Interviewer: An arginine stands among the leucines of a helix on our target, ferrous iron transport protein A from Spirochaetota. The binder is an antibody Fv, numbered sequentially along each chain.

The target reads: MSLEALEKGKRAVVARIEGGLYAREKLLELGVVPGVPVRKLQGGRNGTVLVEVLGSQVMIGHGLAAKVMLG

The starting binder reads: VH: EVQLVESGAEVKKPGSSVKVSCMASGGSFRISIFSWVRQAPGQGLEWMGGILVTRGTANYAQKFQGRVTITADASTSTVYMELSSLRSEDTAVYYCARSPDLYGDPIWVLGMGVWGQGTTVTVSS VL: QSALTQPASLSGSPGQSITISCSGSSSDVGTLKLLSWYQQHPGKAPKLIIYDVSNRPSGVSDRLSGSKSGTTASLTISGLQAEDEADYYCSSLAGAFATVFGGGTKLTVL

What are we judging by?

Designer: Structures and binding effects alike come from computation, and none is measured. Each step is compared with the template, the best design so far.

Interviewer: First come two swaps together: VH leucine 52 to isoleucine and VL leucine 93 to isoleucine. The old residues rest on target Val33 and Val13, respectively. Does the pair gain affinity?

Designer: No, predicted affinity is about unchanged, so the template stays. VH Ile52 reaches target Leu28 as well as Val33, while VL Ile93 only grazes target Gly35. Elsewhere, VH Pro106 gains a backbone hydrogen bond to target Gly19, and VH Arg55 loses its bonds to target Leu30 and Ser56. Gains and losses may cancel.

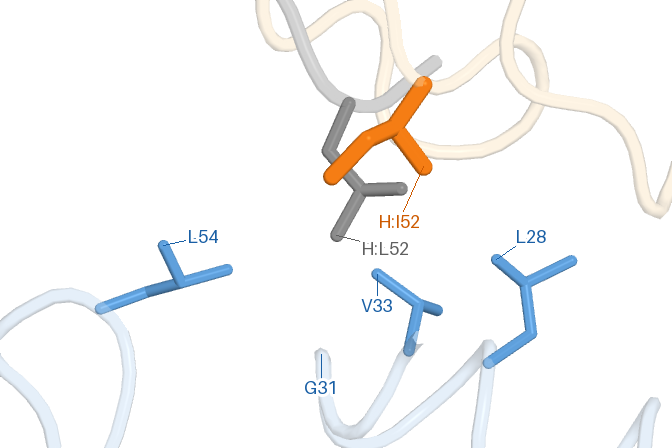
VH leucine 52 to isoleucine near target Leu28 and Val33, with the old side chain gray, the new one orange and target residues blue. Dashes in these pictures mark polar contacts in a single prediction; the description keeps to bonds found in a majority of the models.

Interviewer: VL alanine 96 to proline changes a residue that just brushes target Pro37. Is my colleague right that this variant binds more poorly?

Designer: No, it is predicted to bind more strongly and becomes the template. VL Pro96 packs against target Pro37; its ring probably adds nonpolar surface and steadies the loop. VH Pro106 and Arg55 shift as in the previous step, so they seem a less likely explanation.

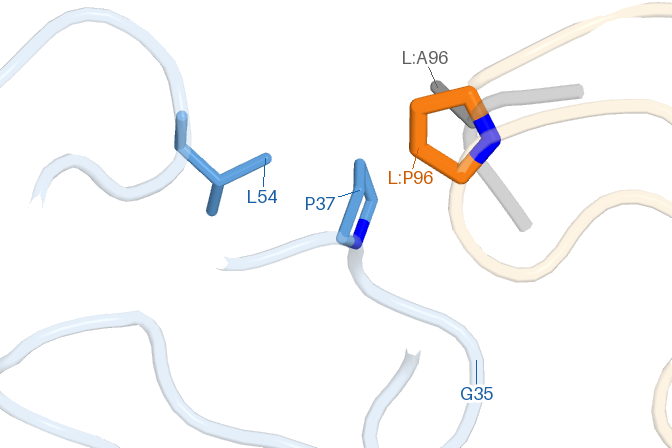
VL alanine 96 to proline near target Gly35, Pro37 and Leu54, with the old binder overlaid on the new pose.

Interviewer: Would you expect VH glycine 104 to serine to loosen the hold? That glycine has no lasting target contact.

Designer: Yes, the modelled hold loosens, and the swap is dropped. Serine makes no lasting contact either, and VL Leu34 leaves target Val13. The contacts explain little; perhaps the loop needs glycine's backbone freedom.

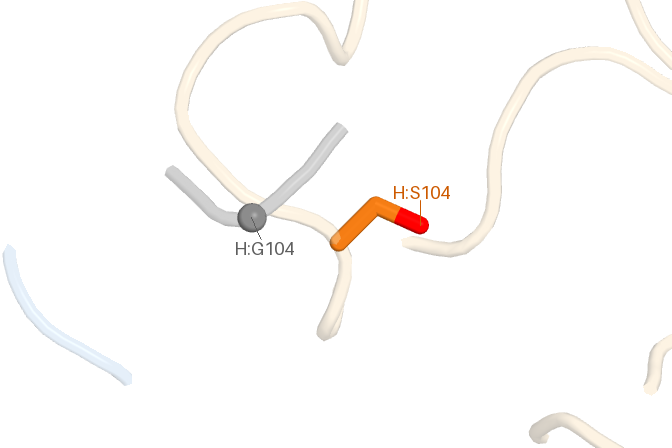
VH glycine 104 to serine, with the old binder overlaid on the new pose and no target residue close enough to draw.

Interviewer: VL Phe97 shares a backbone hydrogen bond with target Gly35. Does phenylalanine 97 to glutamine make the binder stick better?

Designer: No, predicted binding is much worse, so phenylalanine stays. The variant cannot be placed reliably, which leaves its contacts unknown. Glutamine has the same backbone groups, so I suspect the aromatic ring helps position this loop.

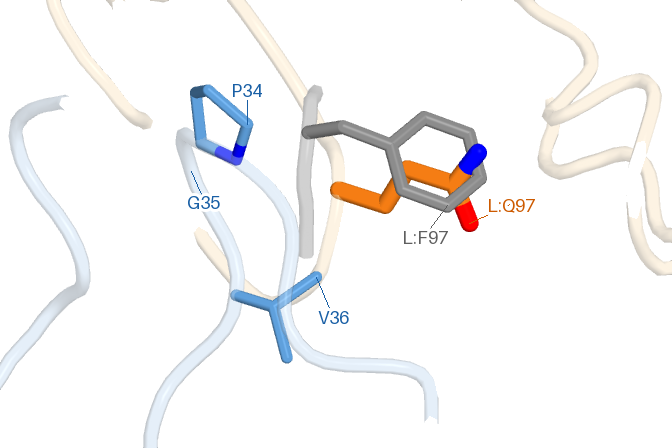
VL phenylalanine 97 to glutamine near target Pro34, Gly35 and Val36, with the variant overlaid on the earlier pose.

Interviewer: Could VH proline 106 to aspartate weaken the interaction? The proline's backbone bonds to that of target Gly19.

Designer: Unlikely; the prediction strengthens, and this becomes the template. VH Asp106 keeps that bond, nestles against target Gly19 and Gly20, and forms a salt bridge with the helix arginine, Arg24. The charge may help, but so may simply having a small polar residue in place of a rigid ring.

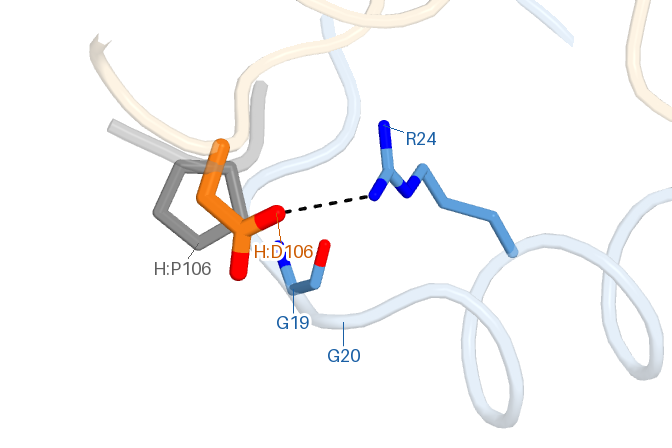
VH proline 106 to aspartate beside target Gly19, Gly20 and Arg24.

Interviewer: Next are VH tryptophan 108 to phenylalanine and VL leucine 93 to valine, together. The tryptophan bonds backbone to backbone with target Ile17 and packs against Ile17, Arg24, Leu28, Val33 and Pro34. The leucine touches target Val13 and Gly35. Is this a gain in affinity?

Designer: Yes, computed affinity improves, and both swaps carry forward. VH Phe108 keeps everything except Val33, and VL Val93 keeps only Gly35. VH Arg30, Leu52 and Thr54 gain contacts with target Leu28 or Glu29, while the VH Asp106 salt bridge, the VL Pro96 packing on Pro37 and the VL Phe97 backbone bond go. Smaller side chains may let the binder settle toward the helix, but neither swap can be credited alone.

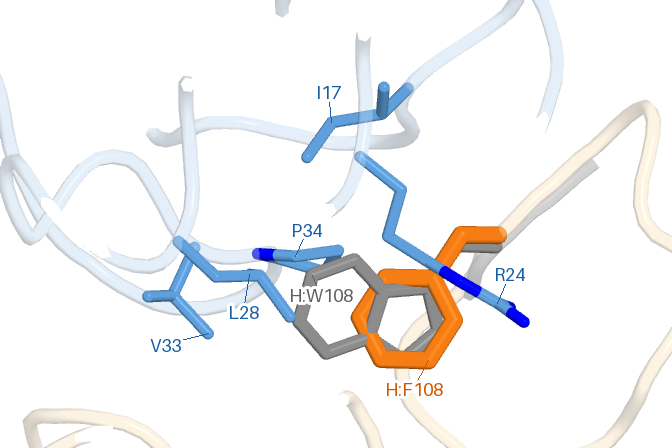
VH tryptophan 108 to phenylalanine among target Ile17, Arg24, Leu28, Val33 and Pro34.

Interviewer: VH Val109 lies against target Arg16. My colleague thinks valine 109 to threonine binds more poorly. Is that so?

Designer: Yes, the prediction agrees, and valine stays. Threonine merely skims target Ala15, Arg16 and Pro34, and VH Asp105 loses target Leu21. The shapes are similar, so trading a methyl for a hydroxyl probably costs nonpolar packing.

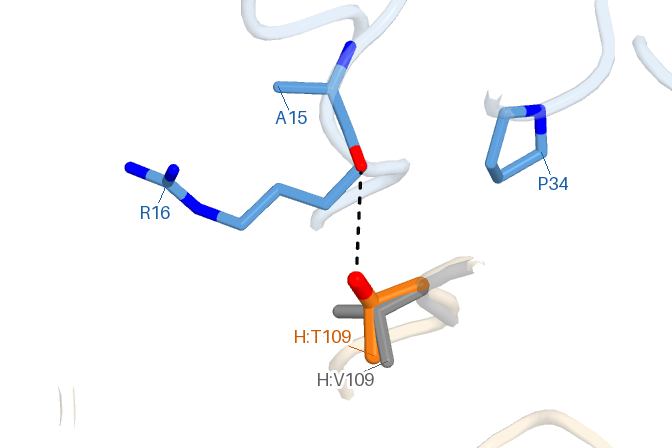
VH valine 109 to threonine near target Ala15, Arg16 and Pro34.

Interviewer: VH Ile31 sits on target Leu21, Arg24 and Glu25. Would isoleucine 31 to tyrosine loosen the grip?

Designer: Yes, the predicted grip is far looser, so the template stands. Tyrosine hydrogen-bonds to target Glu25 and packs against it and Leu28, but abandons Leu21 and Arg24. VH Arg30 also loses salt bridges to target Glu25 and Glu29. The ring seems too bulky for this spot on the helix.

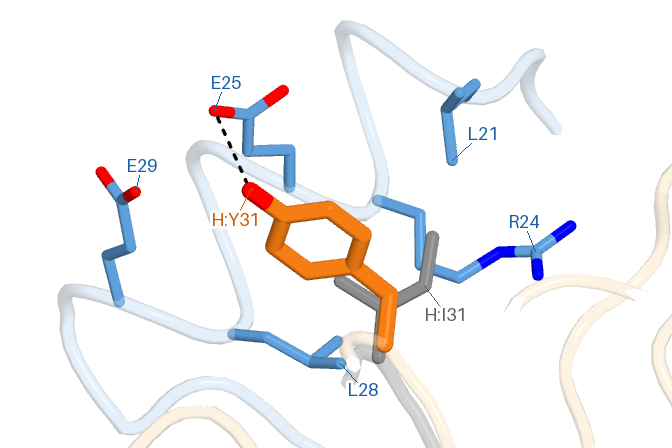
VH isoleucine 31 to tyrosine beside target Leu21, Arg24, Glu25, Leu28 and Glu29.

Interviewer: Does VH threonine 54 to isoleucine help it stick? The threonine leans on target Leu28 and Glu29.

Designer: Yes, modelled binding improves, giving a new template. Isoleucine touches the same pair, and its greater nonpolar surface probably suits the leucine and the glutamate's carbon stem. The gain comes even though VH Arg30, Leu52 and Val109 lose contact with target Glu29, Val33 and Arg16, respectively.

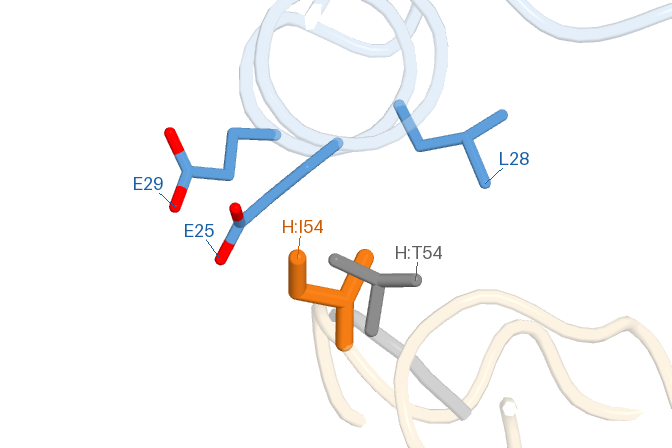
VH threonine 54 to isoleucine near target Glu25, Leu28 and Glu29.

Interviewer: Could VH isoleucine 31 to leucine weaken things? The isoleucine still covers target Leu21, Arg24 and Glu25.

Designer: Unlikely; binding is expected to stay similar, and isoleucine remains. Leucine covers the same residues. Given the tyrosine result, a medium aliphatic side chain appears to matter more than where it branches.

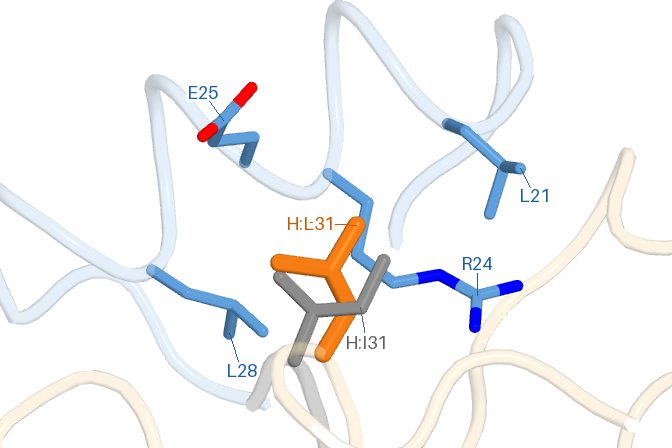
VH isoleucine 31 to leucine beside target Leu21, Arg24, Glu25 and Leu28.

Interviewer: VH Phe108 has its backbone bond to target Ile17 and packs against Ile17, Arg24, Leu28 and Pro34. Is phenylalanine 108 to tyrosine an affinity gain?

Designer: No, predicted affinity falls sharply, and phenylalanine is kept. Tyrosine retains those contacts, so they don't explain the drop. Around it, VH Ile31 gains target Leu28 as VH Leu52 loses it, VH Arg30 regains target Glu29, and VH Asp105 leaves target Leu21. The larger tryptophan fits in earlier templates, so I suspect the cost of burying a hydroxyl more than size.

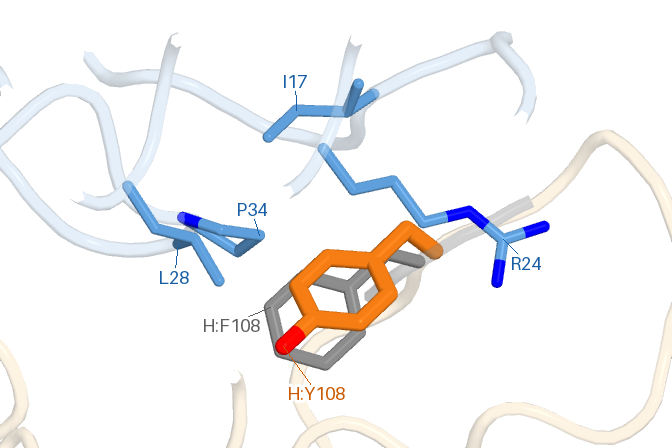
VH phenylalanine 108 to tyrosine among target Ile17, Arg24, Leu28 and Pro34.

Interviewer: VH Asp106 now has just its backbone bond to target Gly19. Does aspartate 106 to asparagine bind more poorly, as my colleague believes?

Designer: No, computed binding is comparable, and aspartate stays. Asparagine keeps the bond, which suggests the negative charge is dispensable in this template.

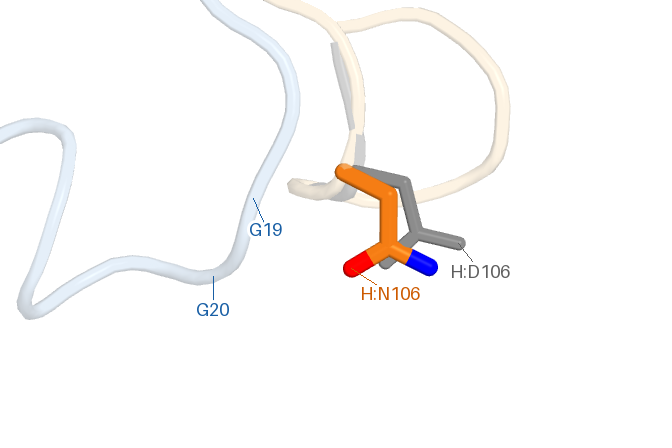
VH aspartate 106 to asparagine beside target Gly19 and Gly20.

Interviewer: VH Arg55 hydrogen-bonds to the backbone of target Glu29 and touches Glu29 and Gly31. Would you expect arginine 55 to lysine to loosen the hold?

Designer: No, the predicted hold is much the same, so we keep arginine. Lysine preserves both interactions with Glu29 but misses Gly31, while VL Phe97 picks up target Val33. Either long, positive side chain can apparently serve as the donor.

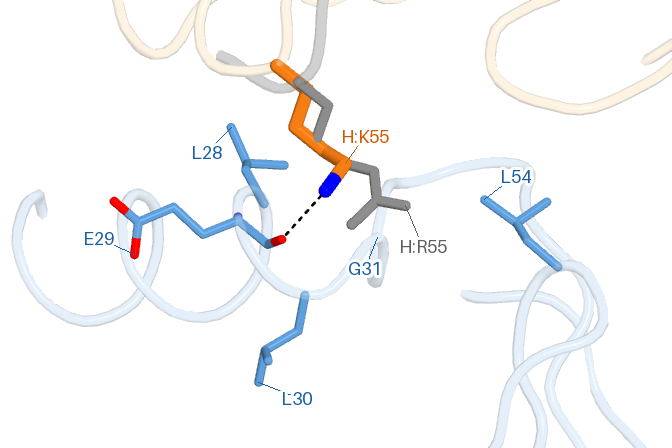
VH arginine 55 to lysine near target Leu28, Glu29, Leu30, Gly31 and Leu54.

Interviewer: VH Thr57 makes no persistent target contact. Does threonine 57 to isoleucine improve sticking?

Designer: No, modelled binding stays roughly where it is, as does the template. Isoleucine finds no partner either. VH Leu52 regains target Val33 and VH Arg55 loses target Gly31. Added nonpolar surface presumably does little when it is out of reach.

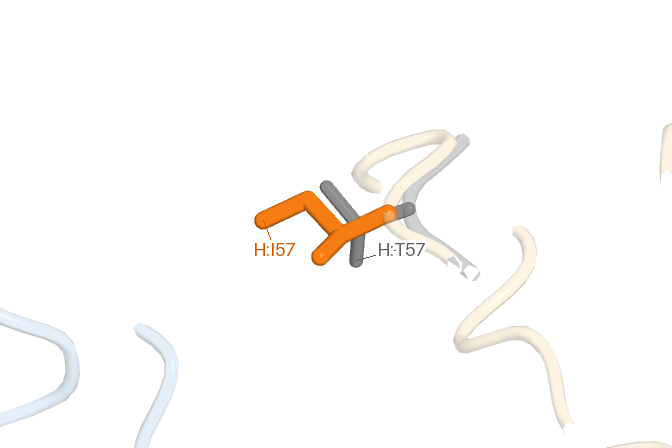
VH threonine 57 to isoleucine, with no target residue close enough to draw.

Interviewer: Could VH serine 32 to glutamate weaken the interaction? The serine has no regular contact with the target.

Designer: Unlikely; the prediction stays similar, and serine remains. Glutamate only grazes target Leu28, and VH Val109 returns to target Arg16. The new charge forms no salt bridge with target Arg24, which may be why it adds nothing clear.

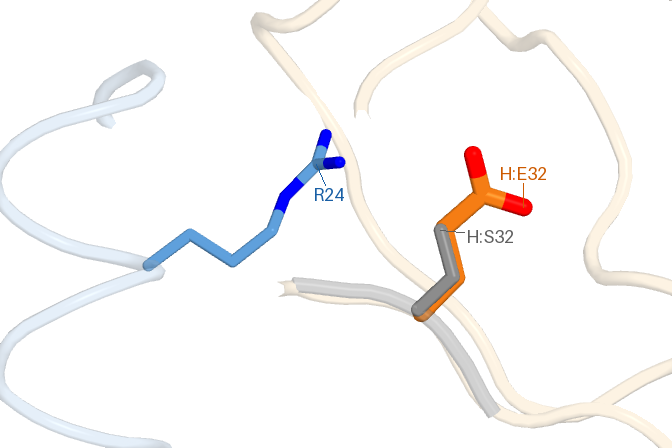
VH serine 32 to glutamate near target Arg24.

Interviewer: Which design comes out best overall?

Designer: The one carrying VH Ile54, Asp106 and Phe108 with VL Val93 and Pro96. It is predicted to bind far better than the start, with a confidently modelled interface.

Its sequence is: VH: EVQLVESGAEVKKPGSSVKVSCMASGGSFRISIFSWVRQAPGQGLEWMGGILVIRGTANYAQKFQGRVTITADASTSTVYMELSSLRSEDTAVYYCARSPDLYGDDIFVLGMGVWGQGTTVTVSS VL: QSALTQPASLSGSPGQSITISCSGSSSDVGTLKLLSWYQQHPGKAPKLIIYDVSNRPSGVSDRLSGSKSGTTASLTISGLQAEDEADYYCSSVAGPFATVFGGGTKLTVL

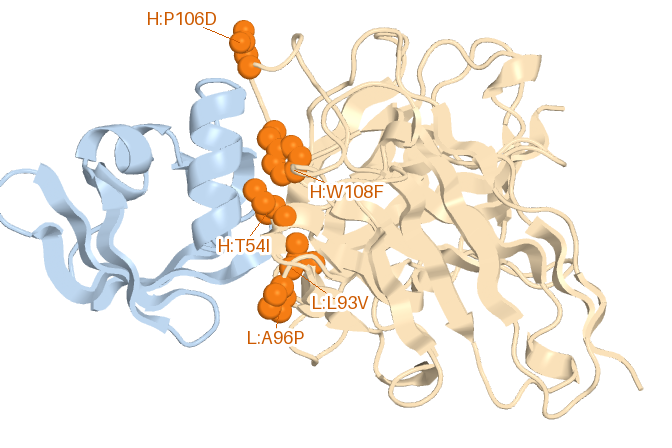
The final complex, with the target pale blue, the binder pale orange and side chains that differ from the start as orange spheres.

Interviewer: What does this target want from a binder?

Designer: The predictions favor nonpolar packing secured by backbone hydrogen bonds. At the center, VH Phe108 sets an aromatic ring among target Ile17, Arg24, Leu28 and Pro34, and the backbones of VH 108 and 106 bond to target Ile17 and Gly19. Aspartate or asparagine suits VH 106, and VH Asp101 supplies the final salt bridge to target Arg24.

Along the helix, they favor medium aliphatic side chains at VH 31, 52 and 54, and arginine or lysine at VH 55. They also favor keeping VL Phe97 and VL Pro96, which ends up against target Leu54. What to avoid, by these predictions, is tyrosine at VH 31 or 108, glutamine at VL 97, threonine at VH 109 and serine in place of VH Gly104.